A proline, set in a strand just ahead of a loop carrying a tryptophan and arginines, is the landmark of this site on the CheW-like domain-containing protein from a Gammaproteobacteria bacterium. The binder is a helical minibinder of 64 residues. All structures and binding effects described here are computed predictions, not measurements.

Target sequence: MTTAAQVAQEPSELTCVLIPLRGGQLLLPSVCIAEIMPWRRIKVLEGLPDWCLGLLGWRGETVPVMRFERINQPRAEGPAPGRCLVVMNRTGGGGLPFYALAAEGLPRLVQLSEGDLHEQDDRLGRAEARIVRLGAETASIPNLHFLEEQVAGVGVAQSR

Starting binder: NSLSKKDQELLYEAKIEAIEEIEKKNPELMKRYMESDDDEDIEDFEKEMKKIIKSNPKYRKLLE

Computed backbone of the complex, before any changes:
């Protein structure tokens, strides 16, 4: 059993994605992402929560499109991002629907090691777990469990 | 389905680069994709993206 040698080599780097938002960006491990695509038309329906921009047809599924800024700060003003859609993998069980984040531009892949991130003491919004600095940039690490709870509340949209 | 974790990450990198190239060099295809509900327009965009990915030796093996 040579577990110690395996552990010593695995933690050096992690592939992450920076997702541009209006007025900031999110940082997530790449494994959290199911697909990255340019913006496509989405179906807007009455009765959807304020954070939900509409429904995306994706791989035969109906996927709510989330405006992260509004979940994070319910009084956020200004236009929603409209350049890119990022479909998120589910973190827990397979019972939750997929959802997509609305992004202001194409994500960037970055390779990060332990010393690259510096946690900041900034005030967190509702959906932020951490705010970190990487070089000259700042990014929010979202609370994915919280986001998935908001998506679970949308189940009414599937009633027919 | 059977791509390694590293190959899946490389595929995301390849898709991002291809999307950027289409936006720059073929804005009409990008516009059609973004504005359409038609499966044919989605398929046209994906075909061009795959063509770009296949043309790059760094990524070509991913679309075997």
């Amino acid at each position: 059993m040579t577990t110690a040698a395996q552990v010593a080599q695995e933690p050096s780097e992690l592939t992450c994605v920076l997702i541009p938002l209006r007025g900031g960006q999110l940082l997530l491990p790449s494994v959290c992402i199911a697909e990255i695509m340019p913006w496509r038309r989405i179906k807007v329906l009455e009765g959807l929560p304020d954070w939900c921009l509409g429904l995306l047809g994706w791989r035969g599924e109906t996927v709510p499109v989330m405006r992260f800024e509004r979940i994070n700060q319910p009084r956020a003003e200004g236009p929603a991002p409209g350049r890119c859609l990022v479909v998120m993998n589910r973190t827990g069980g397979g019972g939750l629907p997929f959802y997509a984040l609305a992004a202001e531009g194409l994500p960037r892949l970055v390779q990060l090691s332990e010393g690259d991130l510096h946690e900041q003491d900034d005030r967190l919004g509702r959906a932020e777990a951490r705010i970190v600095r990487l070089g000259a940039e700042t990014a929010s690490i979202p609370n994915l469990h919280f986001l998935e709870e908001q998506v679970a509340g949308v189940g009414v949209a599937q009633s027919r | 389905n059977s791509l390694s974790k590293k190959d899946q990450e490389l595929l995301y990198e390849a898709k991002i680069e291809a999307i950027e190239e289409i936006e720059k060099k073929n804005p009409e295809l990008m516009k059609r994709y973004m504005e359409s509900d038609d499966d044919e327009d989605i398929e046209d965009f994906e075909k061009e993206m795959k063509k770009i990915i296949k043309s790059n030796p760094k990524y070509r093996k991913l679309l075997e």

At the start, the binder's Ile19 (helix 1), Met30 and Tyr33 (helix 2) and Phe45 (helix 3) surround that proline, the target's Pro38. Helix 1 also runs past the target's Thr15, Ile36 and Leu106, while the end of helix 2 meets its Trp39, Arg40 and Arg41. Mutations always refer to the binder.

In the starting design, I16L/M34Y replaces Ile16, which rests against target Ile36, and Met34, which touches target Trp39 and shares a backbone hydrogen bond with Arg41. Due to I16L/M34Y, the predicted interaction is severely undermined. No reliable bound arrangement emerges, so neither mutation can be singled out.

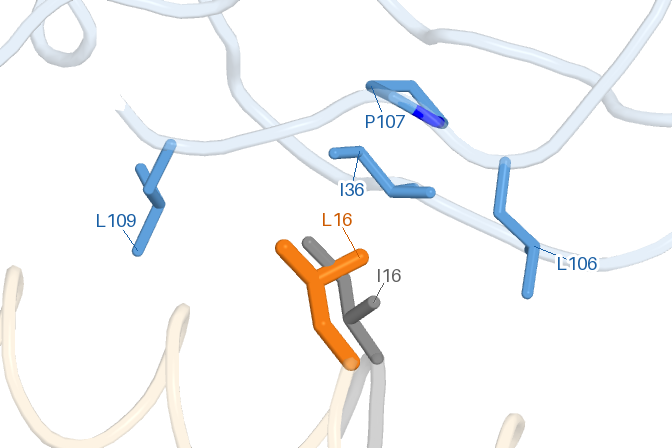
I16L near target Ile36, Leu106, Pro107 and Leu109, with the old side chain gray, the new one orange and target residues blue. The close-ups each come from a single predicted structure, whose polar contacts are dashed; the description keeps to bonds found in a majority of the models.

K15Q/M34Q changes the same Met34 together with Lys15 of helix 1, which grazes target Glu35. Predicted binding after K15Q/M34Q improves, making this the best design so far. Gln34 keeps the methionine's contacts and adds a hydrogen bond to the backbone of target Trp39. Gln15 lightly brushes target Ile36, and binder Ile19 gains contact with target Met37. An amide suits exposed backbone and may explain the gain, though the mutations are not separated.

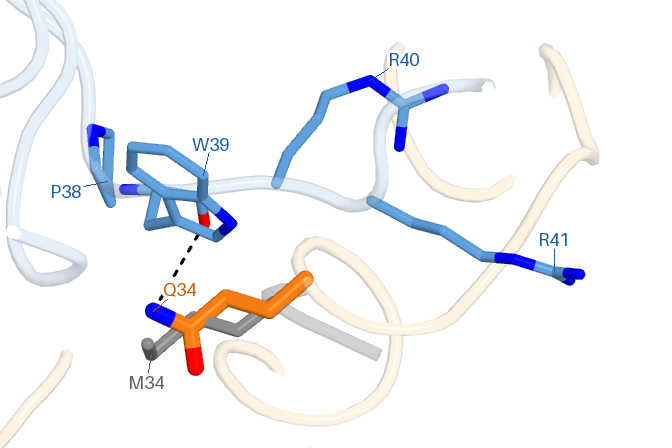
M34Q beside target Pro38, Trp39, Arg40 and Arg41.

I19Y/E20K alters neighbors in helix 1: Ile19 nestles among target Ile36, Met37, Pro38 and Leu106, and Glu20 lies against Leu106. In this variant, the binder's modelled hold on the target is much weaker. Tyr19 loses Ile36, while Lys20 still reaches Leu106. The ring may fit poorly, or the charge reversal may be unwelcome at an arginine-rich site.

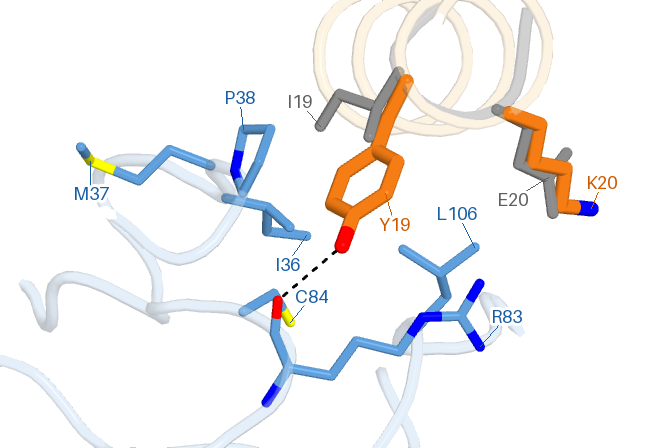
I19Y/E20K with target Ile36, Met37, Pro38, Arg83, Cys84 and Leu106.

Q15N/Y33E shortens Gln15, at the edge of target Ile36, and replaces Tyr33, which covers target Pro38 and Arg40. The computed read is probably a large loss in affinity. The binder finds no convincing placement. Putting a charge where an aromatic ring covered the proline is a plausible cause, although Asn15 may contribute.

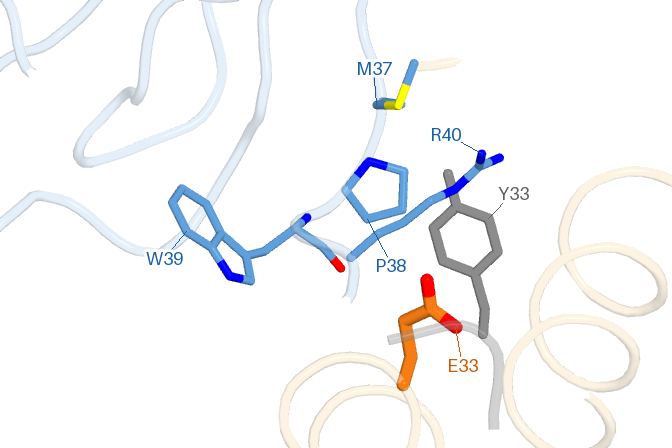
Y33E beside target Met37, Pro38, Trp39 and Arg40.

E20K/Q34P changes Glu20, against target Leu106, and Gln34, hydrogen bonded to the backbone of target Trp39 and Arg41. Looking at E20K/Q34P, the predicted verdict is strongly unfavorable. Pro34 keeps the Arg41 bond and still touches Trp39 but no longer hydrogen bonds to it, and proline may strain helix 2. Lys20, still against Leu106, is also a suspect.

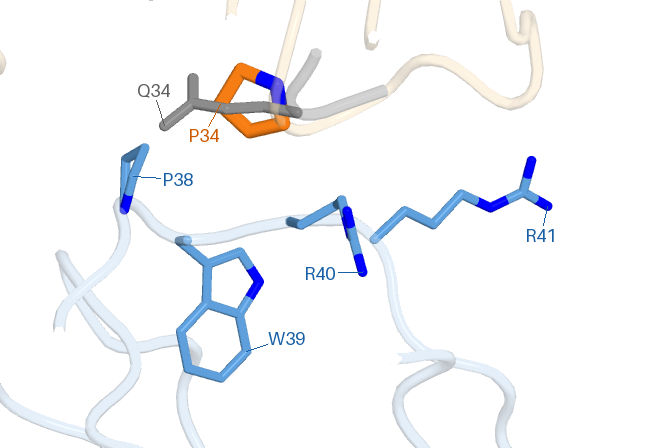
Q34P beside target Pro38, Trp39, Arg40 and Arg41.

S36D/I42M involves both binder residues flanking target Arg40: Ser36, in a loop, bonds to it through the backbone, and Ile42 of helix 3 leans on it. Due to S36D/I42M, the modelled interaction is undermined. Both contacts survive, but the salt bridge from binder Asp37 to target Arg41 disappears. A further acid beside Asp37 may unsettle the loop.

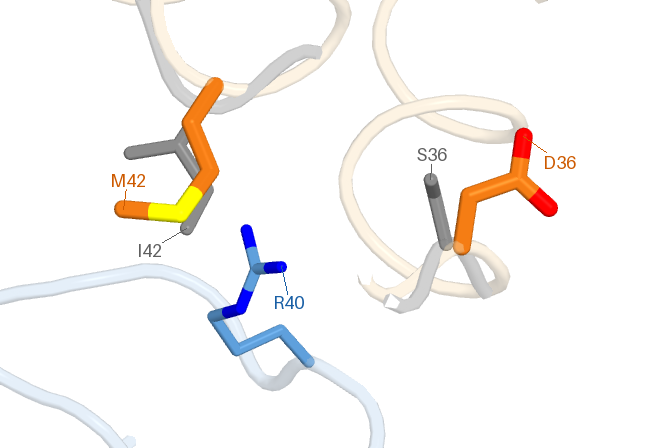
S36D/I42M around target Arg40.

Y33D/Q34S replaces both the ring over target Pro38 and Arg40 and the amide that reaches the backbone of target Trp39. Predicted binding deteriorates sharply. No dependable complex is modelled. Both new side chains are short, so helix 2 probably loses its nonpolar cover and its reach together.

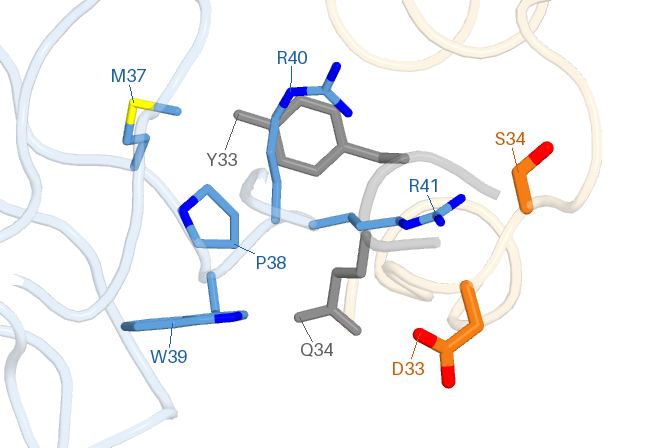
Y33D/Q34S laid onto the earlier design's pose, with target Met37, Pro38, Trp39, Arg40 and Arg41.

I19V/E23D trims Ile19, in its hollow beside target Pro38, and Glu23 of helix 1, which just reaches target Arg83. In this variant, the expected hold is far weaker. Val19 retains target Pro38 and Leu106 but loses Ile36 and Met37, and Asp23 makes no lasting contact. Each seems a carbon too short.

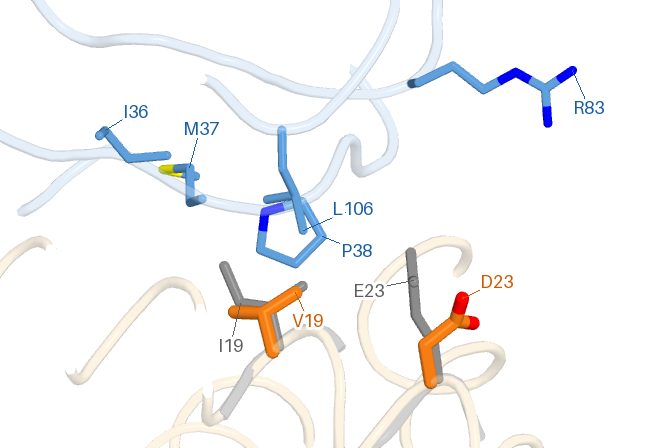
I19V/E23D with target Ile36, Met37, Pro38, Arg83 and Leu106.

E9T/Q34L changes Glu9 of helix 1, hydrogen bonded to target Thr15, and Gln34, bonded to the backbone of target Trp39. The read on E9T/Q34L is probably a major loss in predicted affinity. The binder's position becomes uncertain. Threonine may fall short of Thr15, and leucine's side chain cannot hydrogen bond, so anchors at both ends may give way.

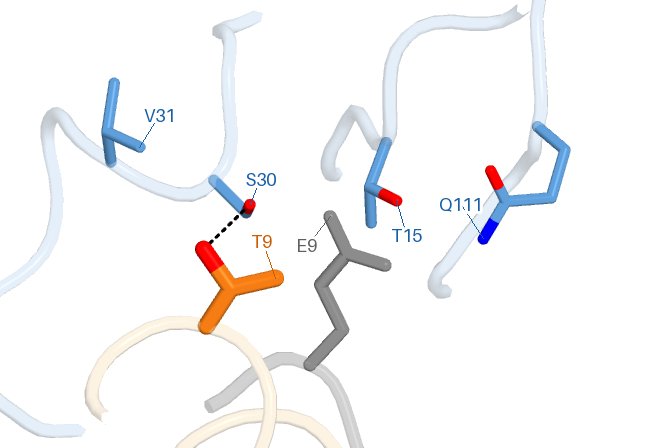
E9T near target Thr15, Ser30, Val31 and Gln111.

I19V/E35R pairs the shortening of Ile19, which spans target Ile36 to Pro38, with a charge reversal at binder Glu35 in helix 2, which skims target Arg41. The computed verdict is heavily unfavorable. Val19 again loses Ile36 and Met37. Binder Ile16 also slips off Ile36, and Gln34 loses its bond to target Trp39, although Tyr33 gains one to the Pro38 backbone. The repetition points toward valine, but Arg35 beside target Arg41 may add repulsion.

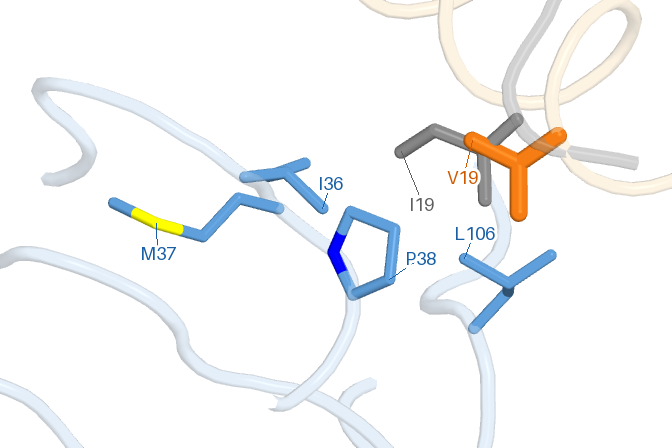
I19V among target Ile36, Met37, Pro38 and Leu106.

Y12L/M49E replaces Tyr12 of helix 1, which touches target Ser30, Ile33, Ile36 and Leu109 and hydrogen bonds to the backbone of Ser30 and Ile33. Met49, in helix 3, has no stable target contact. Due to Y12L/M49E, the predicted interaction is reinforced, and this becomes the best design so far. Leu12 keeps Ser30, Ile33 and Ile36 but gives up Leu109 and the hydrogen bonds. A compact aliphatic side chain may sit better among the isoleucines, though Glu49, still off the interface, could help indirectly.

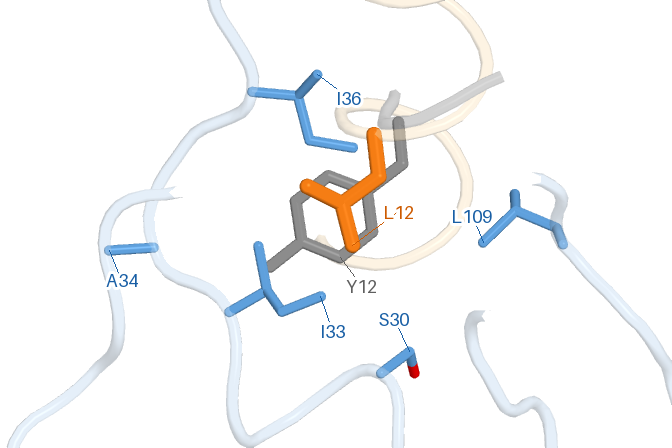
Y12L with target Ser30, Ile33, Ala34, Ile36 and Leu109.

S2N/Y33F changes Ser2, away from the target, and removes the hydroxyl from Tyr33, over target Pro38 and Arg40. Predicted binding remains comparable. Phe33 keeps both contacts and bonds to Arg40 through its backbone, while Asn2 stays clear. The ring appears to be what matters.

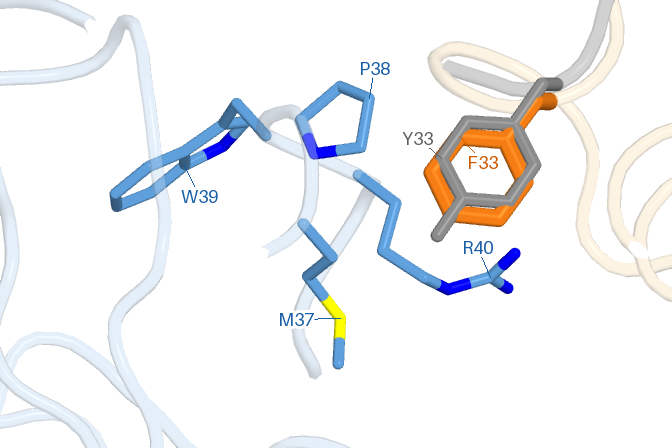
Y33F beside target Met37, Pro38, Trp39 and Arg40.

Y33F/L63F makes the same change over target Pro38 and Arg40, now with Leu63 of helix 4, which lies outside the interface. In this variant, the modelled hold is essentially unchanged. Phe33 again covers both residues and Phe63 stays off the target, supporting the idea that the hydroxyl is dispensable.

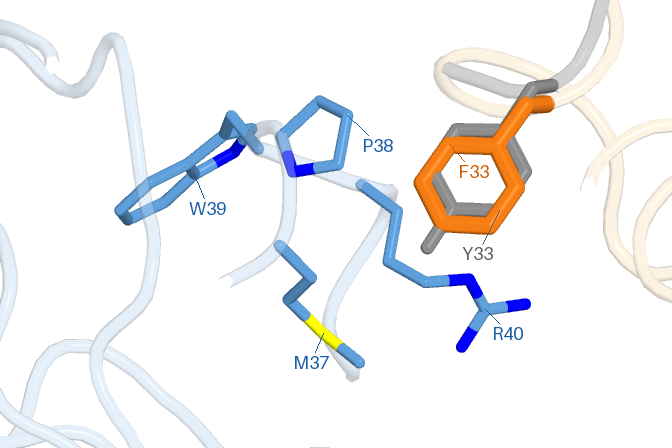
Y33F with target Met37, Pro38, Trp39 and Arg40.

Q15R/E20D replaces Gln15, which now hydrogen bonds to the backbone of target Ile36, and Glu20, against target Leu106. The computed read is probably no real difference. Arg15 forms a salt bridge with target Glu35, and Asp20 keeps Leu106. However, binder Leu12 loses target Ser30 and Ile33, and Ile19 loses Ile36, so gains and losses may cancel.

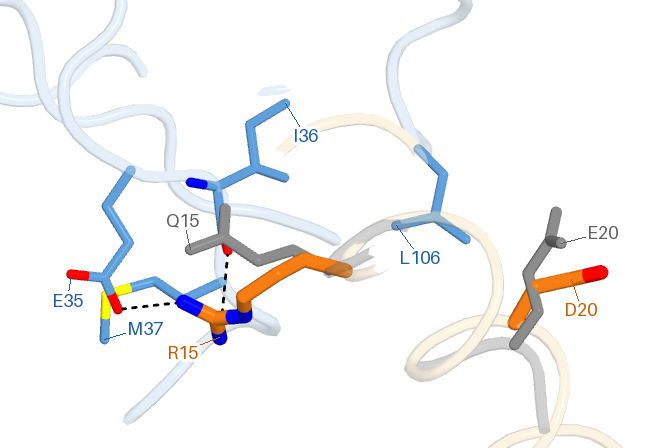
Q15R/E20D with target Glu35, Ile36, Met37 and Leu106.

E13I/I42W changes Glu13 of helix 1, against target Leu109, and Ile42, against target Arg40. Looking at E13I/I42W, the predicted verdict is neutral. Both new residues keep those partners. Hydrogen bonds shift elsewhere: binder Glu9 gains one to target Ser30, for example, while Gln34 loses its bond to Arg41. These positions seem to accept greasier side chains without rewarding them.

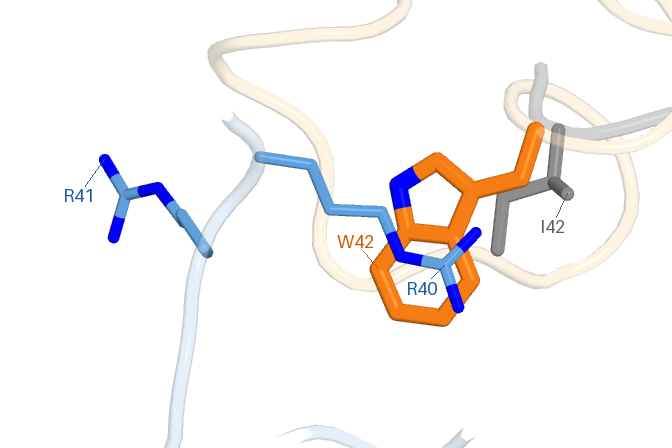
I42W beside target Arg40 and Arg41.

E9F/I19W puts aromatic rings in place of Glu9, bonded to target Thr15, and Ile19, between target Pro38 and Leu106. Due to E9F/I19W, the expected interaction is greatly undermined. Phe9 touches target Thr15 and Leu109 without the hydrogen bond, and Trp19 loses Leu106. Binder Lys5 leaves target Val31, and Leu12 trades Ser30 and Ile33 for Leu109, suggesting that the added bulk displaces helix 1.

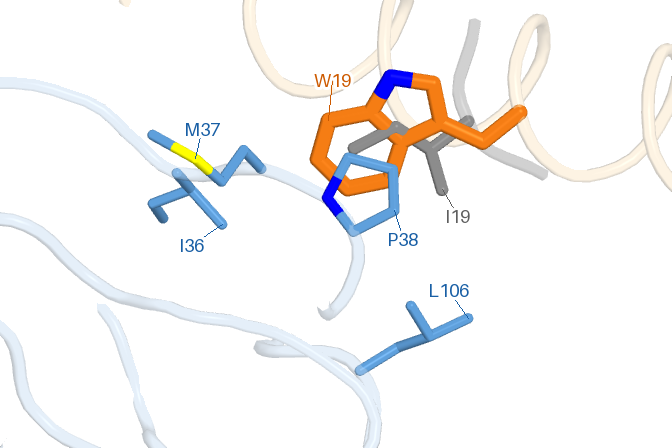
I19W among target Ile36, Met37, Pro38 and Leu106.

The best design overall carries Y12L/K15Q/M34Q/M49E. It is predicted to bind far better than the start, with a confidently modelled interface.

Final binder: NSLSKKDQELLLEAQIEAIEEIEKKNPELMKRYQESDDDEDIEDFEKEEKKIIKSNPKYRKLLE

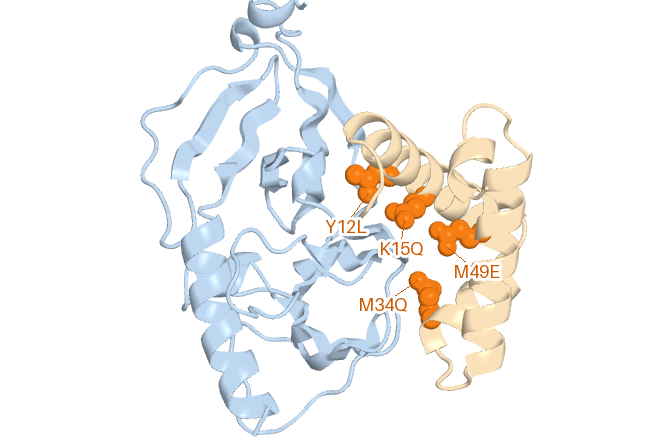
The final complex, with the target pale blue, the binder pale orange and side chains that differ from the start as orange spheres.

The predictions favor a close nonpolar fit around target Pro38 and Ile36. On the binder, that means isoleucine at 19, tyrosine or phenylalanine at 33 and leucine at 12, supported by Ile16, Met30 and Phe45. Around this core they favor polar anchors: binder Gln34 and Gln15 on the backbone of target Trp39 and Ile36, Glu9 on Thr15, and Asp37 and Glu23 paired with Arg41 and Arg83. Binder positions 13, 15 and 42 allow some variety.

They disfavor variants with smaller or aromatic residues at binder position 19, acids at 33, lysine at 20, threonine or phenylalanine at 9, or proline, serine, leucine or tyrosine at 34. Each of these comes with a second mutation, so the recurring patterns at 19, 33 and 34 are firmer guidance than any single substitution.